The target is the transcriptional regulator MraZ from Pseudomonadota.

Target sequence: MLLGSHSINMDSKGRIAIPTRVREQLNEMCGGRIVVTAHPREFCVIIYPQPYWDEILPKIIALPDTHRESSKMKRLMMGHVLSFDLDASGRVSLSSSLREYGKLTKKLKLIGQGNKLELWGEEAWNAWMDEPDDGEMPEEMRSLTI

Starting minibinder sequence: GFSKEQVRRAVEAIRSDLPDGAFYDLLRAEGFTGDQIDIIQNAVAAVDEEEFDDDAFDRVLREVRQ

Folding the sequences together gives this model.
Amino acid sequence: MLLGSHSINMDSKGRIAIPTRVREQLNEMCGGRIVVTAHPREFCVIIYPQPYWDEILPKIIALPDTHRESSKMKRLMMGHVLSFDLDASGRVSLSSSLREYGKLTKKLKLIGQGNKLELWGEEAWNAWMDEPDDGEMPEEMRSLTI
Amino acid sequence: GFSKEQVRRAVEAIRSDLPDGAFYDLLRAEGFTGDQIDIIQNAVAAVDEEEFDDDAFDRVLREVRQ
């Protein structure tokens, strides 16, 4: 399970280094095989273990081409795909288009989401977390005992 | 703890951009933990090479020794 948050930096060549503990988890989950792409609803980047991407991809392909929202999601998620086999360093080179889409900056937050990771510009992440809630709480959240 | 010279060599190894992440195994063999290597790698990424000064190095040294 991919949990927790990490502060990392993108270097001048557009590379990030996946932290050692996360890389070890990815090695256990998927042999270090990952897919990186655009998040369809937020200006950030998603990192999937390959098996979870393989599960999601057919669902993305099945979305209707006749709706702007679903067509945009398909173009973003399928159009920005990068695939990597992680080496010991955990370095991945992000395309300029992914860095631009995700509004990635030098300082980044890598966020565990269970079966995937999200990569955010640090200021964008902090701003997103500071925004007031926009209203209705889903029933699943309301009934959750913590 | 690690000497100044050990940490300086680690920074140099990371900057040399060795293929297949070879610096990682080298630093592990010198006794750096994965967490310590992460610290050094992030510090090197934080500034352009020309801007990595003695103050930046001293911060890395303190963090690795903590």

All structures and changes in binding described here come from computation, not from experiment.

The first variant changes binder residues Phe23 to Trp and Gln41 to Arg, and it is predicted to diminish binding sharply. Trp23 rests against target Ser89 as Phe23 did. Arg41 also reaches Ser89, but it exchanges the glutamine's hydrogen bond to target Arg91 for a positive charge beside that arginine. Repulsion is a plausible cause, though the bulkier Trp23 may share the blame. The starting design remains the current lead.

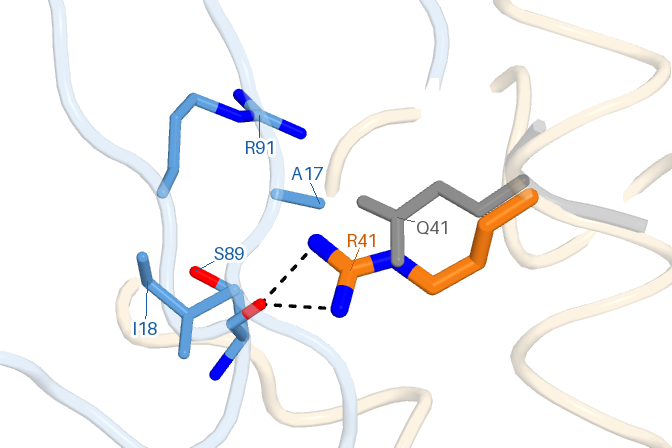
Gln41 to Arg is shown with the old side chain in gray, the new one in orange, and target Ala17, Ile18, Ser89 and Arg91 in blue. Each close-up shows one of several predicted models, with close polar atoms joined by dashes; the text counts only contacts that most of the models share.

Pairing Asp20 to Arg with Asp25 to Ile is also predicted to diminish binding greatly. The binder's Asp20 sits in a loop near the similarly charged target Asp87, so an arginine could in principle form a salt bridge there. Instead, Arg20 only grazes Asp87 and Ala88. Position 25, in the binder's second helix, has no lasting contact with the target before or after. The contacts do not explain so large a loss.

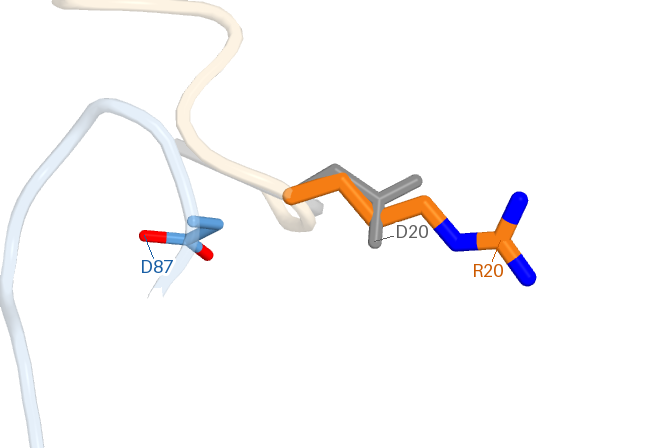
Asp20 to Arg is shown beside target Asp87.

With Gly21 to Ala and Ala45 to Gln, predicted binding is again much diminished. The binder's loop loses the backbone hydrogen bond from Gly21 to target Asp87. In the third helix, Gln45 bonds to the backbone of target Arg15, but gives up the alanine's packing against Asn9 and Asp11 and its backbone bond to Lys106. Either replacement could be responsible.

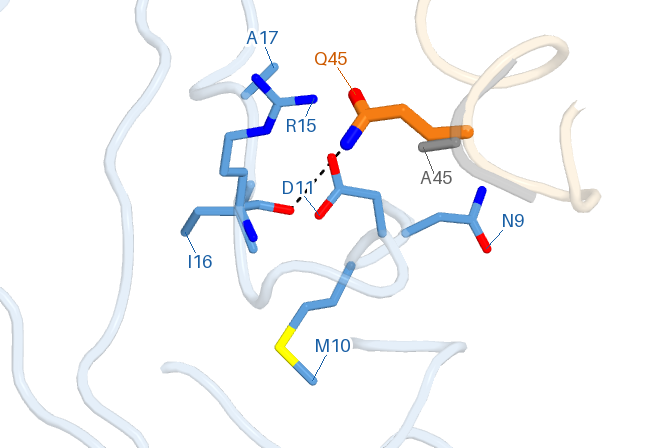
Ala45 to Gln appears among target Asn9, Asp11, Arg15 and their neighbors.

Gly34 to Pro, in the binder's third helix, is predicted to diminish binding. The glycine backbone forms a hydrogen bond with target Thr20, whereas proline simply leans against that residue. Binder Tyr24 also loses its hydrogen bonds to target Thr20 and Arg23. Proline adds bulk and lacks an amide hydrogen, so it probably suits this close polar approach poorly.

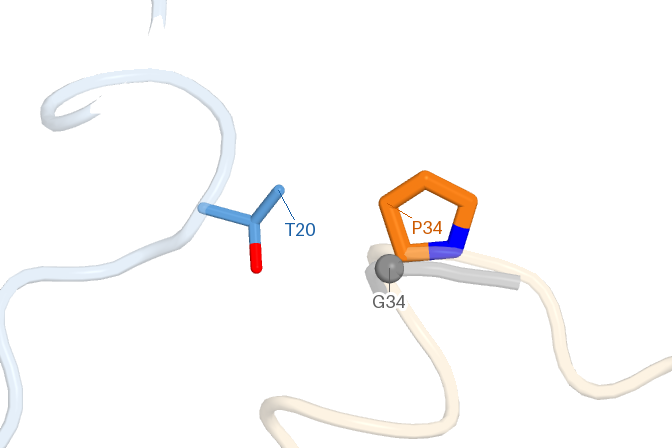
Gly34 to Pro is drawn next to target Thr20.

A variant carrying Ile14 to Asn and Gly21 to Lys is predicted to diminish binding severely. Backbone hydrogen bonds disappear at both sites, from Ile14 in the first helix to target Arg91 and from Gly21 to target Asp87. Binder Asp17 loses its salt bridges to target Arg15 and Arg91, and binder Asp20 pairs with Arg91 instead. This exchange suggests that the loop has shifted.

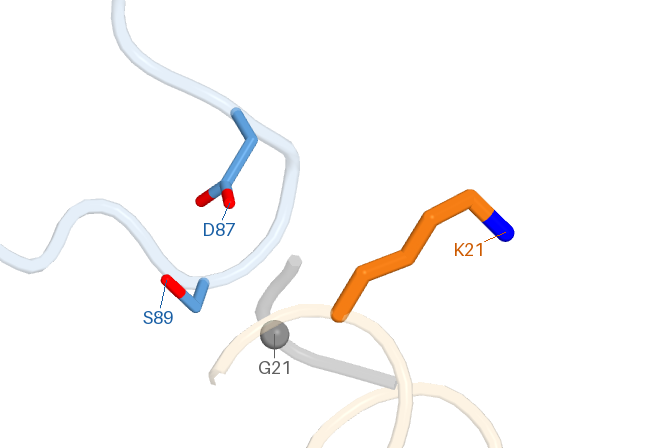
Gly21 to Lys is shown with target Asp87 and Ser89.

Changing Ala45 to Gly and Ala46 to Leu diminishes predicted binding. Leu46 takes over the packing against target Asn9 and the backbone bond to Lys106 that Ala45 supplied, while Gly45 only brushes target Met10, Asp11 and Lys106. The lost packing on Asp11 may matter, as may glycine's tendency to loosen a helix, but the two replacements cannot be judged separately.

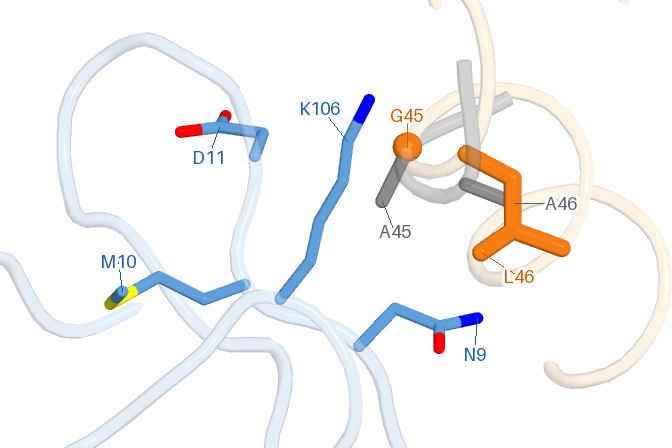
Ala45 to Gly and Ala46 to Leu appear with target Asn9, Met10, Asp11 and Lys106.

For Gly34 to Ala, the prediction is diminished binding. Like proline, alanine touches target Thr20 without keeping the backbone hydrogen bond, and binder Tyr24 loses its own bond to Thr20. Alanine still has an amide hydrogen, so the explanation that best fits both replacements is crowding: even a methyl group seems too much here.

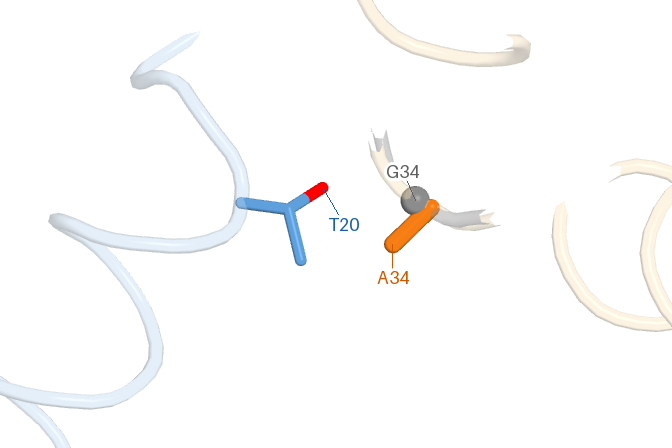
Gly34 to Ala is shown beside target Thr20.

Together, Asp20 to His and Phe23 to Trp are predicted to diminish binding. His20 removes the negative charge near target Asp87 but makes only glancing contact, and Trp23 finds no partner beyond target Ser89. Hydrogen bonds from binder Ile14 to target Arg91 and from binder Tyr24 to target Thr20 are lost. Both also vanish in the earlier Trp23 variant, hinting that the larger ring disturbs its surroundings.

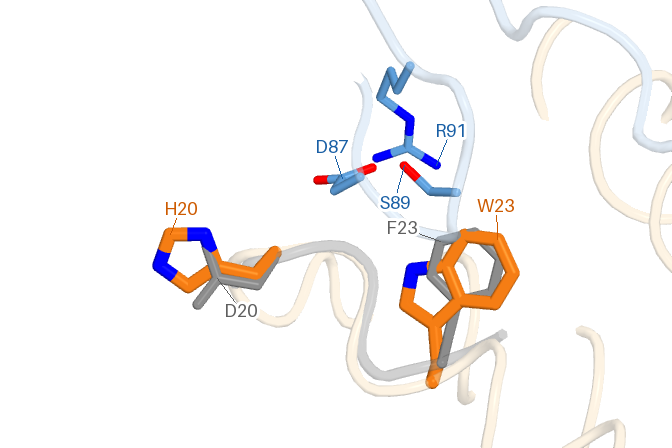
Phe23 to Trp and Asp20 to His are drawn with target Asp87, Ser89 and Arg91.

On its own, Asp38 to Ser is predicted to diminish binding by a wide margin. Asp38, in the binder's third helix, fits against target Pro19 and Thr20 and forms hydrogen bonds with the backbone and side chain of Thr20. Serine keeps these bonds but loses the packing, and binder Tyr24 no longer bonds to Thr20. The aspartate's size and charge therefore appear to supply something that a small hydroxyl side chain cannot.

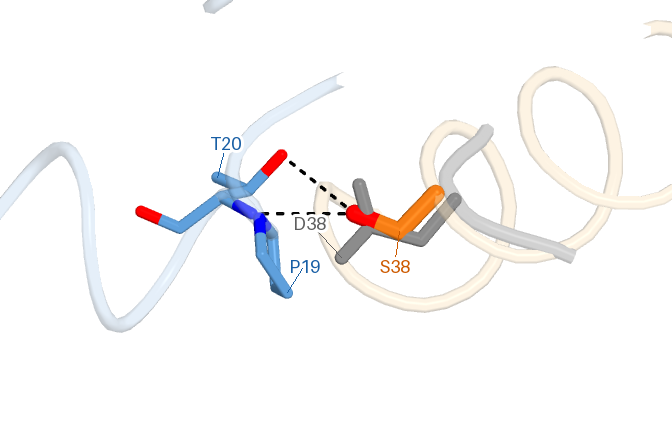
Asp38 to Ser is shown with target Pro19 and Thr20.

The next variant combines Gln41 to Ser with Val47 to Asp and is predicted to diminish binding. Ser41 loses the hydrogen bond to target Arg91 and scarcely reaches target Ala17. Val47, further along the same helix, only skims target Lys106, and Asp47 forms no salt bridge with it. Lost reach at position 41 is a likely contributor, although it is not tested alone.

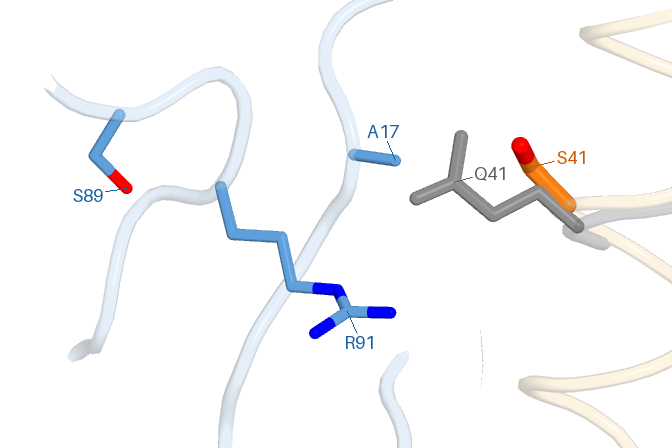
Gln41 to Ser appears with target Ala17, Ser89 and Arg91.

Replacement of Gly21 to Tyr leaves predicted binding diminished. The backbone hydrogen bond to target Asp87 fades to a faint contact. As in the variant containing Lys21, binder Asp17 lets go of target Arg15 and Arg91 while binder Asp20 pairs with Arg91. Glycine allows backbone angles that other residues resist, and this single replacement suggests that the loop relies on that freedom.

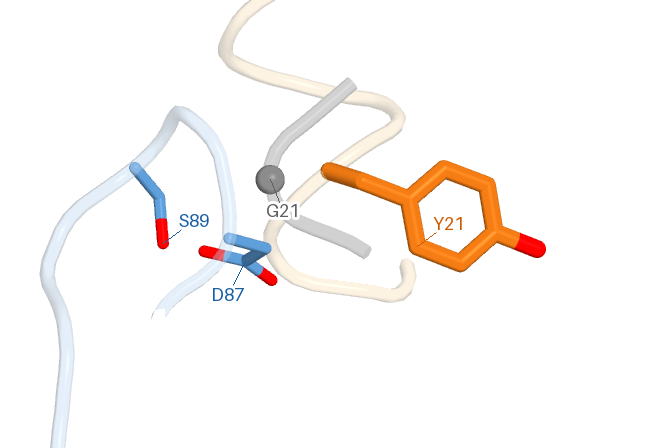
Gly21 to Tyr is drawn near target Asp87 and Ser89.

When Asp20 to Phe accompanies Asp35 to Glu, the pair is predicted to diminish binding. Phe20 lies against target Asp87, but neighboring Gly21 loses its backbone bond to that residue. In the third helix, Glu35 fails to keep the aspartate's salt bridge with target Arg21. Whichever loss matters more, preserving a charge does not guarantee preserving its interaction.

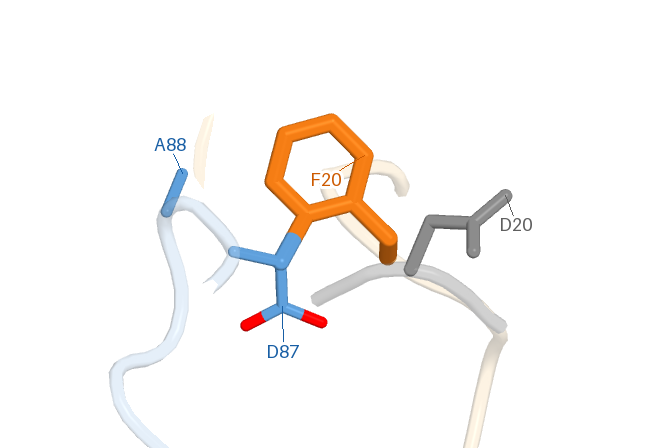
Asp20 to Phe is shown beside target Asp87 and Ala88.

Trimming the binder's Asp17 to Ala is predicted to diminish binding. This loop aspartate forms salt bridges with target Lys13, Arg15 and Arg91, and alanine has no stable contact with any of them. A salt bridge appears between binder Asp48 and target Lys106, but it apparently cannot make up for removing the acid from that positive cluster.

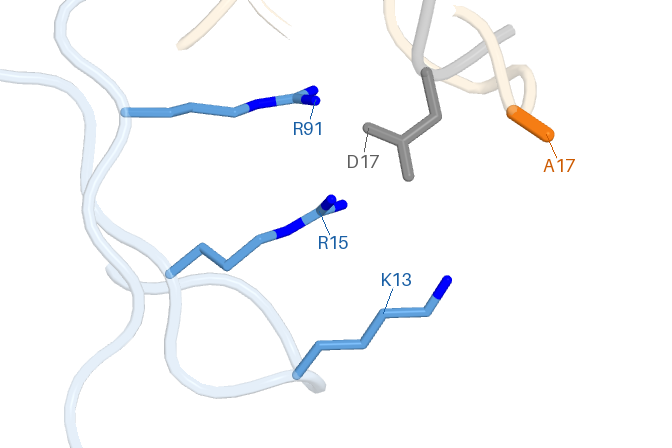
Asp17 to Ala appears with target Lys13, Arg15 and Arg91.

Combining Asn42 to Gln with Val47 to Ala is predicted to boost binding. Gln42, in the third helix, keeps the asparagine's packing against target Ile8 and its hydrogen bonds with Asn9. Longer by a methylene group, it also bonds to the backbone of target Ala17. Ala47 makes no persistent contact, and nearby Ala46 gains a backbone bond to target Lys106. The glutamine's reach is an appealing explanation, but Ala47 may help indirectly. Both replacements are carried forward in the current lead.

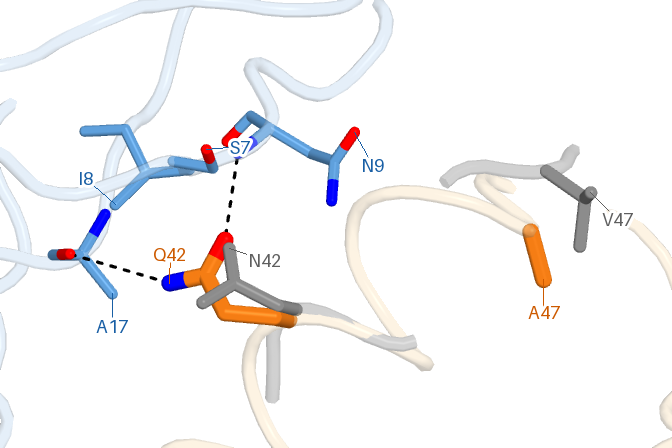
Asn42 to Gln and Val47 to Ala are shown with target Ser7, Ile8, Asn9 and Ala17.

Against this current lead, Gly21 to Lys with Tyr24 to Thr is predicted to diminish binding steeply. Tyr24, in the second helix, forms hydrogen bonds with target Thr20 and Arg23 and lies against Arg23, Ala88 and Ser89. The much shorter threonine retains only Ala88. Lys21 again loses the backbone bond to target Asp87, and binder Asp17 parts from target Arg15 and Arg91. Both replacements plausibly contribute.

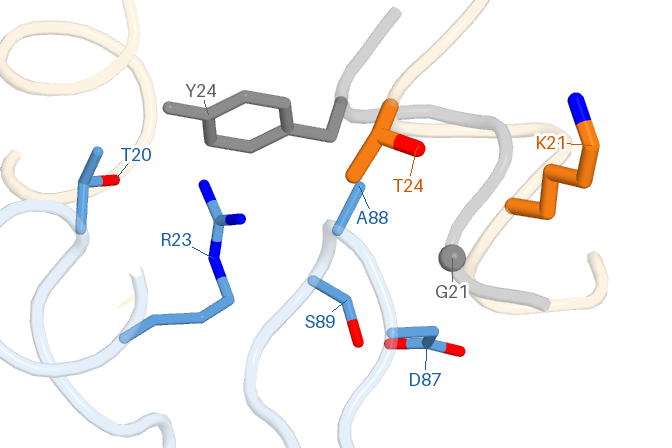
Tyr24 to Thr and Gly21 to Lys are drawn with target Thr20, Arg23, Asp87, Ala88 and Ser89.

Ala45 to Leu is predicted to boost binding. The alanine contacts target Asn9 and Lys106, whereas leucine settles against target Asp11, Arg15, Ile16 and Ala17. Even charged residues have nonpolar carbons, and leucine probably helps by covering a surface that a methyl group cannot span. Binder Gln41 also gains a hydrogen bond to target Arg91 and binder Ala46 now meets target Asn9, although binder Asp17 loses its salt bridge to Arg15. Leu45 joins Gln42 and Ala47 in the current lead.

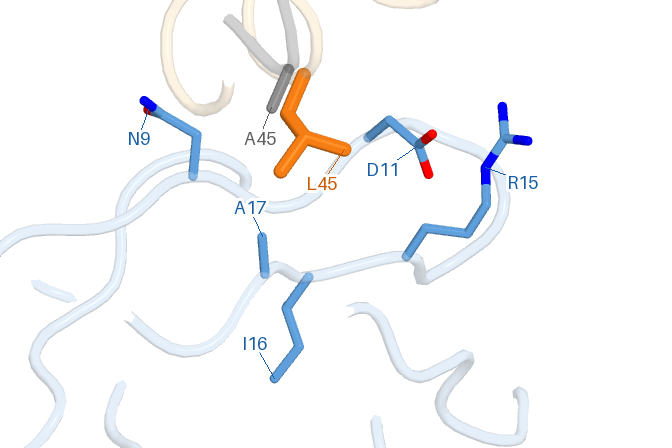
Ala45 to Leu appears among target Asn9, Asp11, Arg15, Ile16 and Ala17.

Introducing Gln42 to Phe and Leu45 to Asn greatly diminishes predicted binding. Phe42 presses against target Ile8, Ala17 and Pro19, but its ring cannot form the glutamine's hydrogen bonds to the backbone of Asn9 and Ala17. Asn45 turns to target Asn9 and Lys106, leaving the surface that leucine covered, and binder Gln41 loses its bonds to target Ser89 and Arg91. Swapping the polar and nonpolar roles of these two positions seems to match the target poorly.

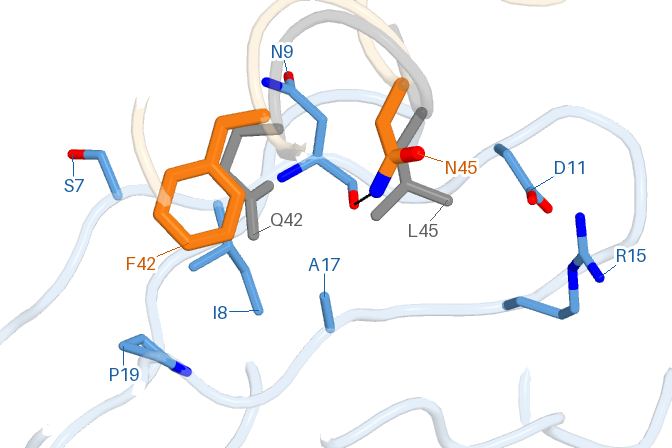
Leu45 to Asn and Gln42 to Phe are shown with target residues including Ile8, Asn9, Asp11, Arg15, Ala17 and Pro19.

Gln41 to Leu is predicted to leave binding essentially unchanged. Leucine gives up hydrogen bonds to target Arg91 and the Ser89 backbone, but it stays against target Ala17 and lies along Arg91, which binder Phe23 now touches too. The added packing may offset the lost bonds, so a polar side chain does not appear essential here. The current lead keeps Gln41.

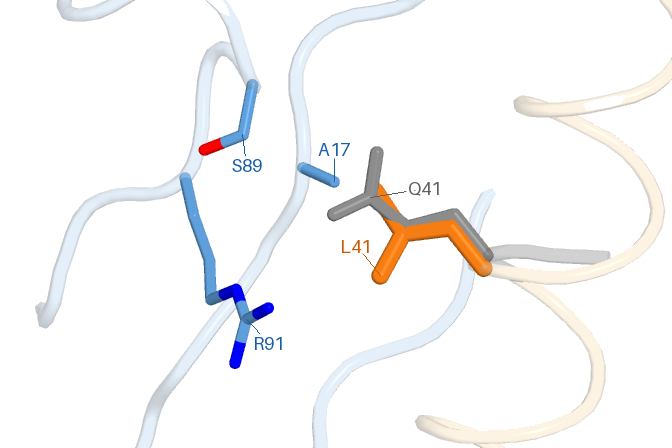
Gln41 to Leu is drawn with target Ala17, Ser89 and Arg91.

A variant with Gly21 to Thr and Phe23 to Asn is predicted to diminish binding strongly. Gly21 has only light contact with the target in the current lead, and the same is true of Thr21. Asn23 loses the ring's packing against target Ser89, and binder Glu49 loses a salt bridge with target Arg15. Removing the ring and restricting the loop could each play a part, and neither replacement is kept.

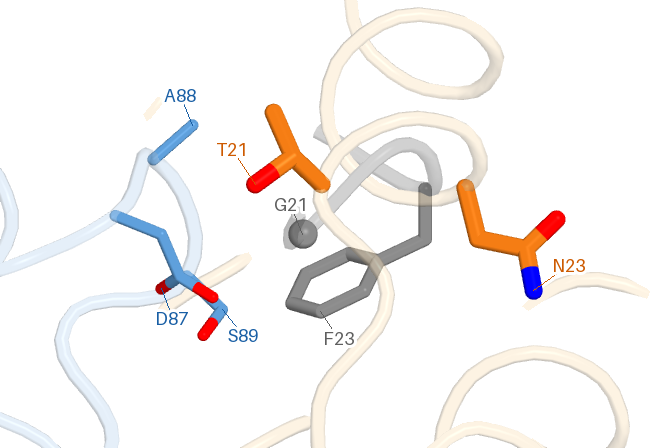
Gly21 to Thr and Phe23 to Asn appear with target Asp87, Ala88 and Ser89.

The best design overall carries Asn42 to Gln, Ala45 to Leu and Val47 to Ala. It is predicted to bind better than the starting design, and its interface is modelled with confidence.

Final sequence: GFSKEQVRRAVEAIRSDLPDGAFYDLLRAEGFTGDQIDIIQQAVLAADEEEFDDDAFDRVLREVRQ

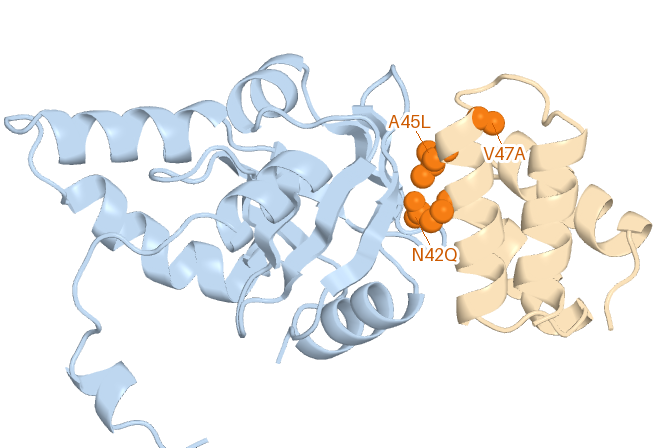
The whole final complex shows the target in pale blue, the binder in pale orange, and the side chains that differ from the start as orange spheres.

The predictions favor a binder whose third helix carries most of the interface with MraZ. Around target Pro19, Thr20 and Arg21, they favor Gly34 for a close approach, Asp38 for packing and hydrogen bonds, and, less certainly, Asp35 for a salt bridge. Further along, they favor an amide at binder position 42 long enough to reach the backbone of target Asn9 and Ala17, as Gln does in the company of Ala47, and a nonpolar leucine at position 45. Position 41 accepts either glutamine or leucine beside target Arg91.

Outside that helix, the predictions favor keeping the binder's aromatic Phe23 and Tyr24 against target Ser89 and Ala88, and a flexible Gly21 in the preceding loop. They also favor an acid facing target Lys13 and Arg15, a role filled by binder Asp17 at the start and by Glu49 in the final model.

The clearest things to avoid in the binder are a side chain at position 34, bulk at 21, and shortening Asp38 or Asp17. Paired replacements also caution against a positive charge at 41, a larger or non-aromatic residue at 23, and glycine or a polar amide at 45. Even the apparent charge conflict between binder Asp20 and target Asp87 offers no easy gain, since no variant that replaces Asp20 is predicted to boost binding.